# A nanobody against a PPOX class F420-dependent enzyme

The target is a PPOX class F420-dependent enzyme from Actinomycetes.

Target sequence: MVELNALVRARLAAPNFWHLATVNPDGSPQVTPMWVDVEGDHVMFNTSRGRVKEENLRRDPRVSLSCVAPENPYDRVEIRGRVVRFVEGDEAERCMDRLAKKYVGTDRYEWLVPGEQRVMVLVEPTRVRHVVGVEPFRPGILP

Starting nanobody, numbered sequentially along the chain: DVQLVESGGGLVQPGGSLRLSCAASESLSSIKALAWYRQGPGEQRELVAVIFIQDFTDYADSVKGRFTISRDNAKNMVYLLMSNLRPEDTAVYYCNRGKRSPWGQGTQVTVSS

The predicted pose of the binder on its target:
């Protein structure tokens, strides 16, 4: 397990948008945007049973996550890890409600598609890279 | 009081396309989630597609790959582009923020030979 420092924890805790990479059965990558959070020393996200990413992670627990800062696209975090836990049922739904509160501002997630069952996923980090390549942009000065 | 007005419905042949529009009475930039629902004859109203503030989208399995939800903040419009329409897509379509918000009149889509 790799430690998540305060800056990376803040990036996970704020309503930033992350891209999640998983491995398809043929070894090719799939990349999709995700709402995330931090739970203890784990990265947490929520998906649904039967989604490609959910099935990918049950077969191959390797995951990569990427996020750029909203105010500086050259301030980026990469997290490599593996899934260590899948949670279903009421706990997964409460997790989705927490994410809805963080990203949308509602007490409940109100957009469950028909037949959907939520899955909470916990990721143990194995490598964390935080890179800041340039100074933050200023309005009206950028190249 | 946000008002949402649906339009663009009509009669279309199977395999055809149609674009529904949802006009908002206030700025879309302050609305974090907006969705299309539909209600077929004798059926319950169901979620079809949702779009969130960063253009995250989700779709019912029955419409994935055929329908596209999008937004135009400058025009205060949300759209549902429907392609490869099937008779089972026949329904009244509604635009709404969430299930707890008041429903509009909807717009009828009929897919028939």
């Amino acid at each position: 397990m790799v430690e998540l420092n305060a800056l990376v924890r803040a990036r996970l805790a704020a309503p930033n948008f992350w891209h999640l990479a998983t491995v398809n059965p043929d070894g090719s990558p799939q990349v999709t945007p995700m709402w995330v959070d931090v739970e203890g020393d784990h990265v947490m996200f929520n998906t649904s049973r039967g989604r490609v990413k959910e099935e990918n992670l049950r077969r191959d627990p390797r995951v990569s996550l990427s996020c750029v800062a909203p105010e500086n696209p050259y301030d980026r975090v990469e997290i490599r890890g593996r899934v260590v836990r899948f949670v279903e049922g009421d706990e997964a739904e409460r997790c989705m409600d927490r994410l809805a509160k963080k990203y949308v501002g509602t007490d409940r997630y109100e957009w469950l598609v028909p037949g959907e069952q939520r899955v909470m996923v916990l990721v143990e980090p194995t490598r964390v890279r935080h890179v800041v390549g340039v100074e933050p942009f200023r309005p009206g000065i950028l190249p | 009081d946000v008002q949402l007005v649906e339009s663009g419905g009509g009669l279309v042949q199977p395999g055809g396309s149609l674009r529904l529009s949802c006009a908002a009475s206030e700025s879309l930039s302050s609305i974090k989630a907006l969705a299309w629902y539909r209600q077929g004859p004798g059926e319950q109203r169901e979620l079809v597609a949702v779009i969130f503030i960063q253009d995250f989208t989700d779709y019912a399995d029955s419409v994935k790959g055929r329908f596209t939800i999008s937004r135009d903040n400058a025009k205060n419009m949300v759209y549902l582009l429907m392609s490869n329409l099937r008779p089972e897509d026949t329904a009244v379509y509604y635009c709404n923020r969430g299930k707890r918000s008041p429903w509009g009149q909807g717009t009828q889509v009929t897919v028939s030979s």

All structures and binding effects described here are predicted by computer rather than measured in a laboratory.

## The CDRs and the target's aromatic side chains

As a result of A33->W in CDR1 and Q54->M in CDR2, predicted affinity falls sharply. In the starting design, our first incumbent, A33 rests against the target's W111 and Q54 against its F17. The variant has no reliable binding pose. A tryptophan may be too bulky for the space that alanine occupies beside W111, though the two substitutions are not tested separately.

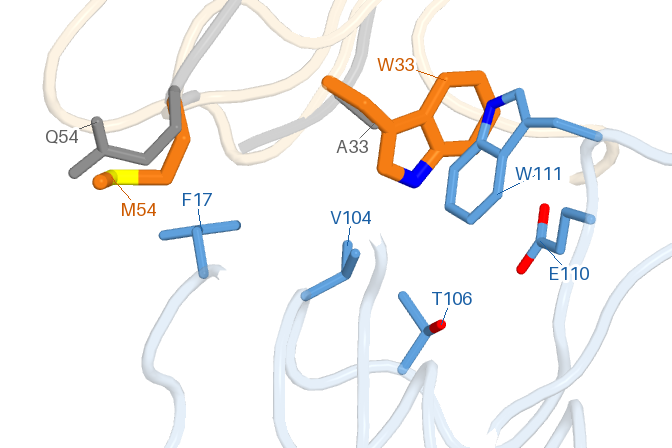
A33->W and Q54->M laid onto the earlier pose near target F17 and W111, with old side chains gray, new ones orange and target residues blue. Throughout, dashed lines are the polar contacts of just the one model drawn; some don't hold up in repeat predictions, and the text doesn't count them.

Given V50->A and F52->L in CDR2, plus R97->K and G98->L in CDR3, the variant is expected to fall far short of the incumbent. V50 lies against target W111, and F52 nestles among the target's W35, V104, Y109 and W111. R97 makes a backbone hydrogen bond to W111, while G98 is marginal. No convincing complex emerges, plausibly because shrinking two hydrophobic side chains leaves W111 poorly covered.

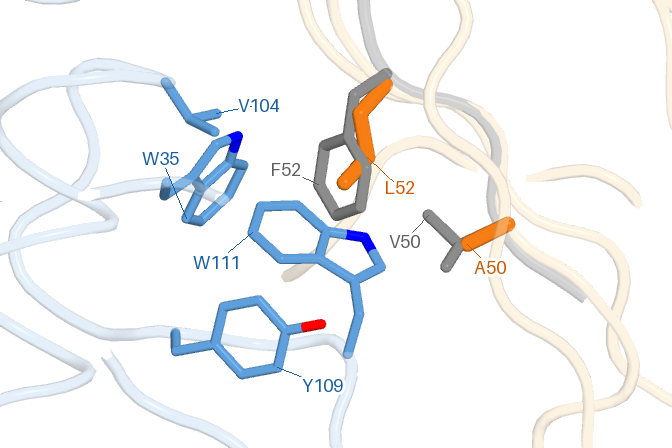
F52->L and V50->A laid onto the earlier pose, with target W35, V104, Y109 and W111.

In this model, F56->P with R97->L appears to leave the binder much worse at binding. F56 in CDR2 spans the target's F17, P33, M34 and W35. Proline has little reach and constrains the backbone, so it may be unable to cover that patch. The pose is too uncertain to show whether R97's hydrogen bond survives as leucine.

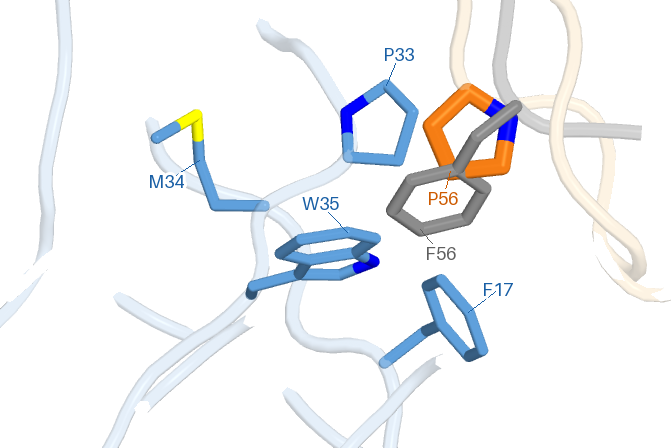
F56->P beside target F17, P33, M34 and W35.

Should K32->L in CDR1 and D58->R in CDR2 be made, recognition of the target is predicted to deteriorate severely. K32 leans on target V104, and D58 forms a salt bridge with target R51 while sitting close to the similarly charged E116. Arginine might suit E116, but it would replace the attraction to R51 with repulsion. That remains an inference, as the variant cannot be placed with confidence.

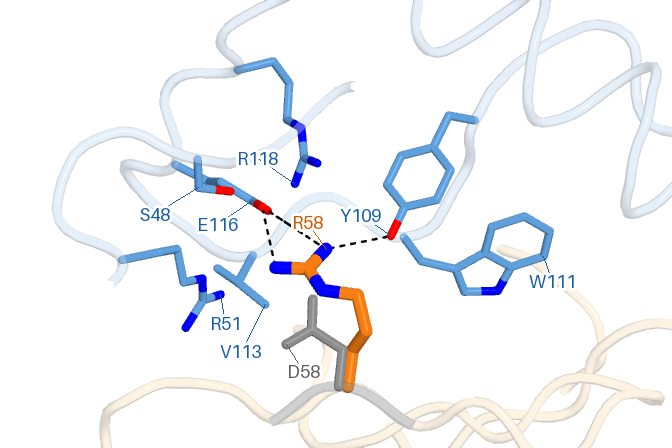
D58->R among target residues including R51, W111 and E116.

Assuming the binder acquires K32->M and G98->K, the modelled complex is far less stable. M32 keeps the contact with target V104, and K98 settles against target E110, which glycine only grazed. The neighboring binder residue K99, however, loses its backbone hydrogen bond to E110. These modest changes do not readily explain so large a drop.

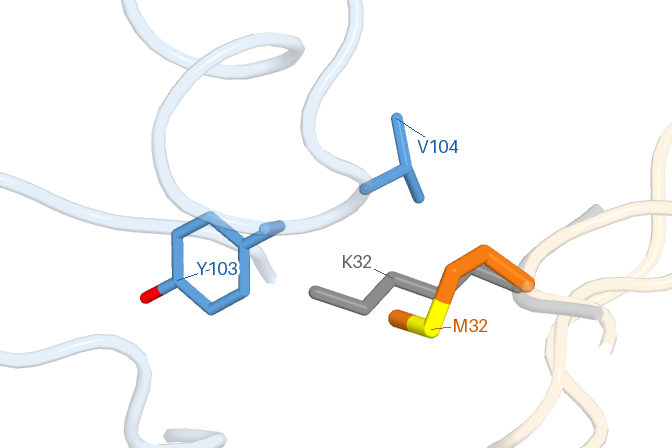
K32->M next to target Y103 and V104.

For F52->L, F56->Y, Y59->N and G98->T together, the predicted binding outlook is strongly negative. Y59 and G98 have only glancing contacts, whereas the two phenylalanines cover much of the target's hydrophobic surface from either side of its W35. Altering both may be why no trustworthy pose remains. All the starting residues stay in place.

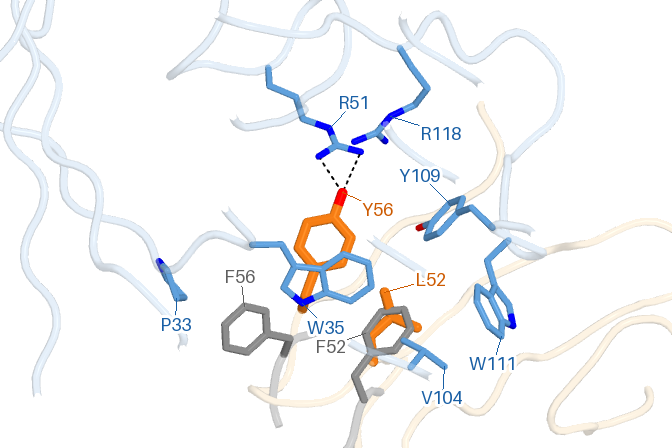
F52->L and F56->Y with target residues including P33, W35, Y109 and W111.

## CDR3 at target E110, and CDR2 from P33 to R51

As a result of G98->K and R100->S in CDR3, predicted affinity increases. Both positions previously just brushed the target. Now K98 lies along its E110 and W111, and S100 hydrogen bonds to E110, including through the backbone. A small hydroxyl side chain seems well suited to this acidic neighbor. Since G98->K also appeared in a much weaker design, lysine is no guarantee by itself. This pair becomes part of the incumbent.

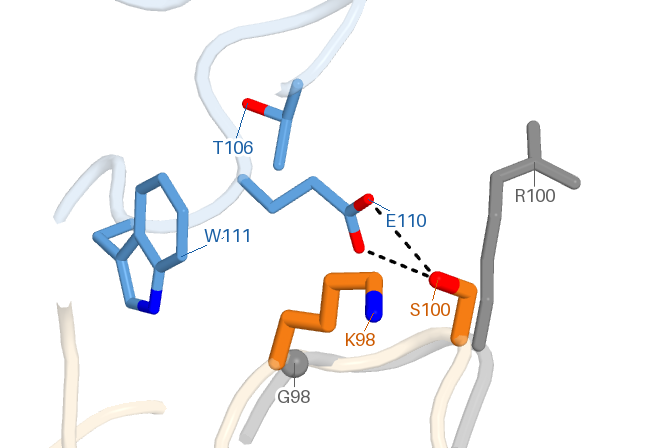
G98->K and R100->S beside target T106, E110 and W111.

Given F56->W and S100->K, the variant is expected to fall short of the incumbent. W56 holds on to target W35 but lets go of F17, P33 and M34, suggesting that the larger ring fits poorly. K100 gives up serine's hydrogen bonds and finds no lasting partner, despite its positive charge. Elsewhere, binder L47, R97 and K98 lose their links to target V113, W111 and E110, respectively.

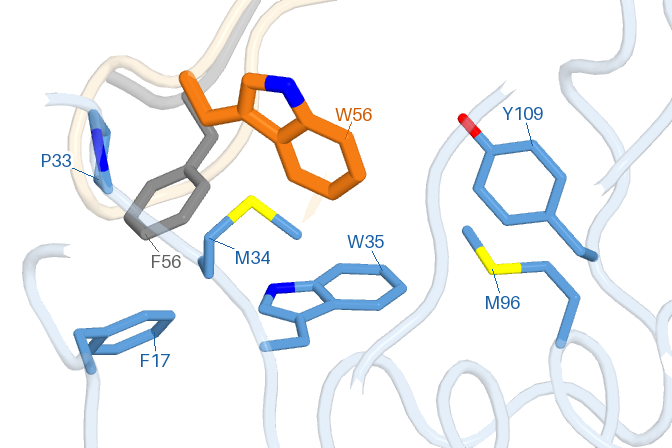
F56->W with target residues including F17, P33, M34 and W35.

In this model, F56->M with D58->N appears to leave the binder better at binding. Flexible methionine covers the same target patch as phenylalanine did. N58 trades the salt bridge for hydrogen bonds to the target's R51, E116 and W111 backbone. A neutral amide can donate and accept hydrogen bonds, which probably suits a spot between opposite charges. Both substitutions are carried forward, even though R97 loses its bond to W111 and K98 slips away from E110 and W111.

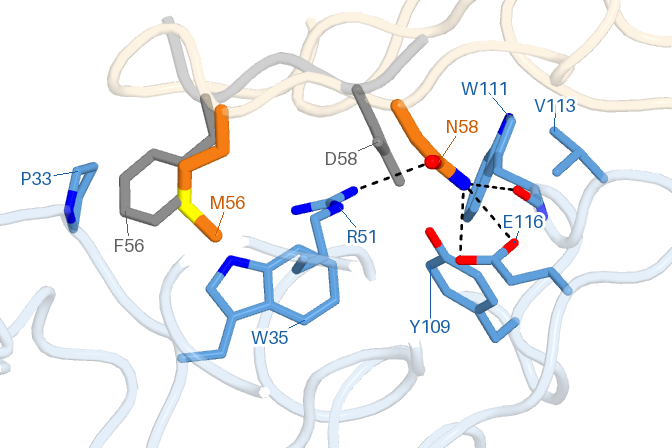
F56->M and D58->N near target P33, W35, R51, W111 and E116.

## The CDR2 loop around target F17

Should I53->L, M56->P, T57->G and R97->Y be made, recognition of the target is predicted to deteriorate. L53 loses isoleucine's contact with target F17, and P56 merely skims P33 instead of covering the whole patch. G57 drops a faint contact with target R51, while Y97 stays peripheral. Binder N58 also loses its bonds to R51 and the W111 backbone. Adding a rigid proline beside a flexible glycine may reshape the loop.

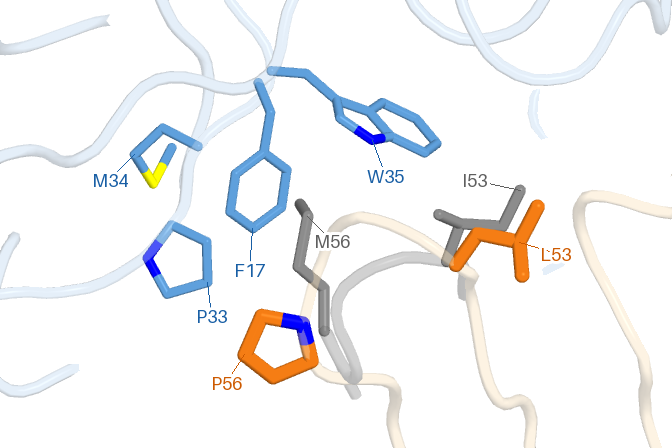
M56->P and I53->L beside target F17, P33, M34 and W35.

Assuming the binder acquires I53->V, T57->M, Y59->W and R97->L, the modelled complex is about as stable as before. Valine preserves the hydrophobic contact with target F17. Positions 57, 59 and 97 only graze the target's R51, V113 and W111, both before and after, which may explain their tolerance. The incumbent is retained.

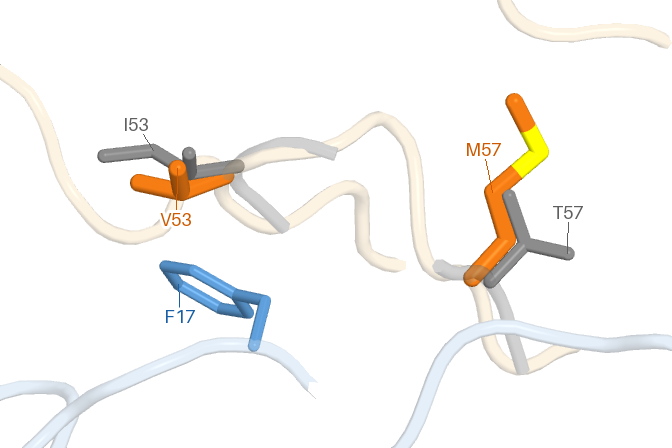
I53->V and T57->M with target F17.

For M56->F with K99->V, the predicted binding outlook is negative. Phenylalanine touches the same target residues as methionine, and V99 keeps the backbone bond to target E110. Binder R97 and K98 regain their contacts, but N58 loses its bond to the target's W111 backbone. This mixed exchange does not clearly account for the decline, and neither substitution can be singled out.

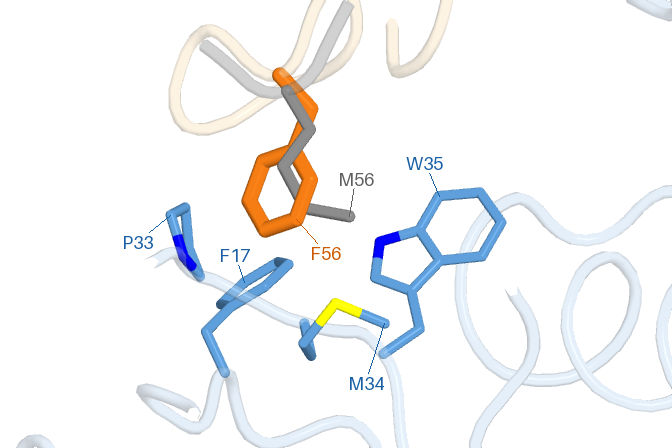
M56->F against target F17, P33, M34 and W35.

As a result of L28->I, I53->M, Q54->M and K99->P, predicted affinity increases. Position 28 in CDR1 remains clear of the target. M53 and M54 both lie against target F17, giving its ring a more hydrophobic partner at 54. P99 rests on target E110 in place of the backbone bond and may stiffen CDR3. R97's bond to W111 and K98's contacts return, while N58 loses its bond to the W111 backbone.

All four substitutions join the incumbent and share the credit. The presence of Q54->M here also suggests that A33->W was the trouble in the first design.

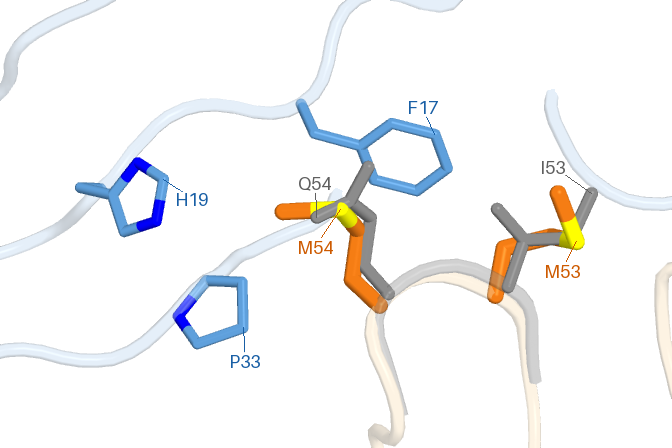
Q54->M and I53->M near target F17, H19 and P33.

## The surface around target W111 and Y109

Given V50->I, N58->Y, P99->A and S100->D, the variant is expected to fall short of the incumbent. I50 still meets target W111, and A99 restores the backbone bond to E110. But Y58 simply leans on target R51, giving up asparagine's hydrogen bonds to R51 and E116. S100 by now only brushes E110, and D100 loses even that, perhaps through charge repulsion. The contacts made by binder R97 and K98 disappear too.

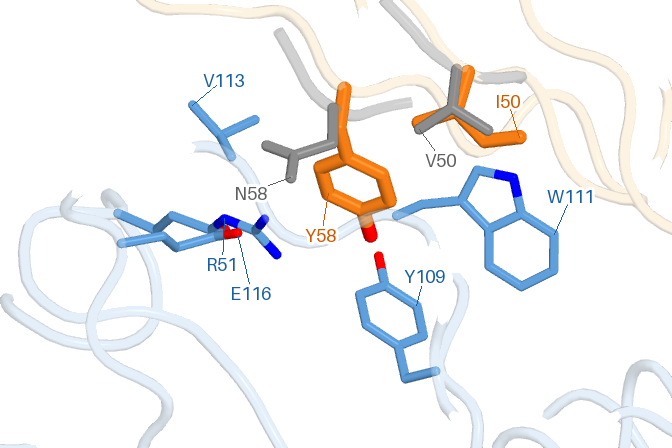
N58->Y and V50->I near target R51, W111 and E116.

In this model, F52->T with Y59->F appears to leave the binder far worse at binding. Small, polar threonine loses phenylalanine's contacts with the target's W35, V104, Y109 and W111. F59 skims target V113 just as tyrosine did, so the vacated hydrophobic pocket is the likelier cause.

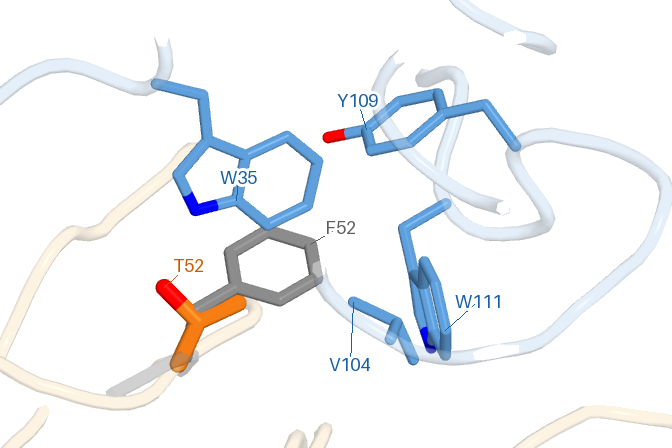
F52->T with target W35, V104, Y109 and W111.

Should F52->Y and Y59->W be made, recognition of the target is predicted to deteriorate sharply. Y52 keeps the target's W35, Y109 and W111 and even hydrogen bonds to Y109, but it loses V104. W59 only grazes target R51 and V113, and it was tolerated in an earlier design. Suspicion therefore falls on the added hydroxyl at 52, which may displace the ring or be costly to bury.

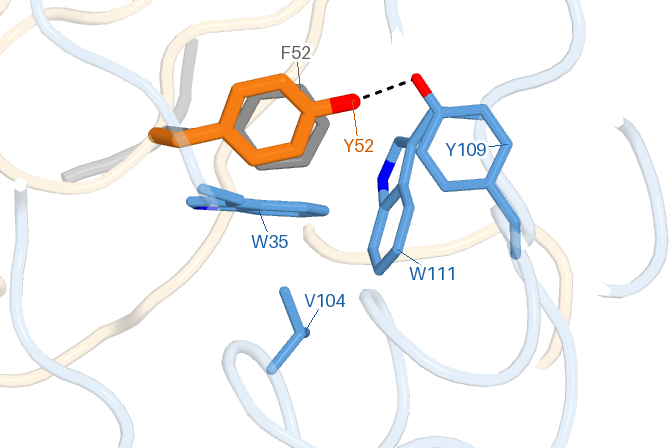
F52->Y with target W35, V104, Y109 and W111.

## What the target wants from a binder

The best design carries L28->I, I53->M, Q54->M, F56->M, D58->N, G98->K, K99->P and R100->S. It has a confidently modelled interface and is predicted to bind far better than the starting nanobody.

Its sequence: DVQLVESGGGLVQPGGSLRLSCAASESISSIKALAWYRQGPGEQRELVAVIFMMDMTNYADSVKGRFTISRDNAKNMVYLLMSNLRPEDTAVYYCNRKPSSPWGQGTQVTVSS

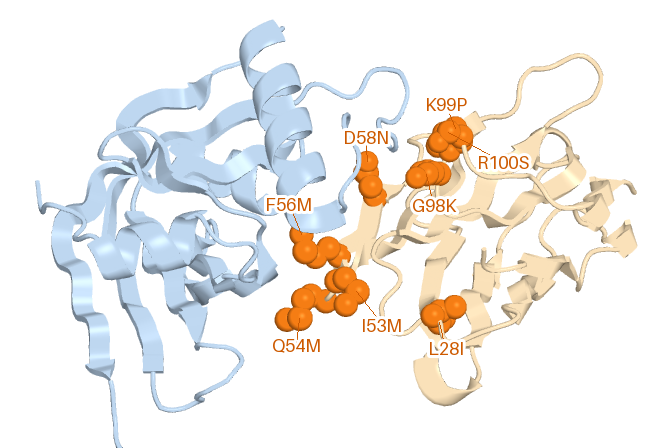
The whole final complex, with the target pale blue, the binder pale orange and side chains that differ from the start as orange spheres.

The predictions favor a hydrophobic center built on binder F52, set among the target's W35, V104, Y109 and W111. Every design with leucine, threonine or tyrosine there fares far worse. Around it, the best design keeps A33, L47 and V50 against target W111, and K32 against V104. Methionines at binder positions 53, 54 and 56 suit target F17, with M56 also reaching P33, M34 and W35.

At the polar edges, the predictions favor neutral N58 between the target's R51 and E116, and a CDR3 with K98, P99 and S100 beside E110. Binder T57 and R97 contribute backbone hydrogen bonds to R51 and W111, though their side chains seem replaceable.

Beyond changes to F52, the choices to avoid are tryptophan at 33, proline or tryptophan at 56, arginine or tyrosine at 58, and lysine or aspartate at 100. Each was tested alongside other substitutions, so these preferences are inferred from combinations.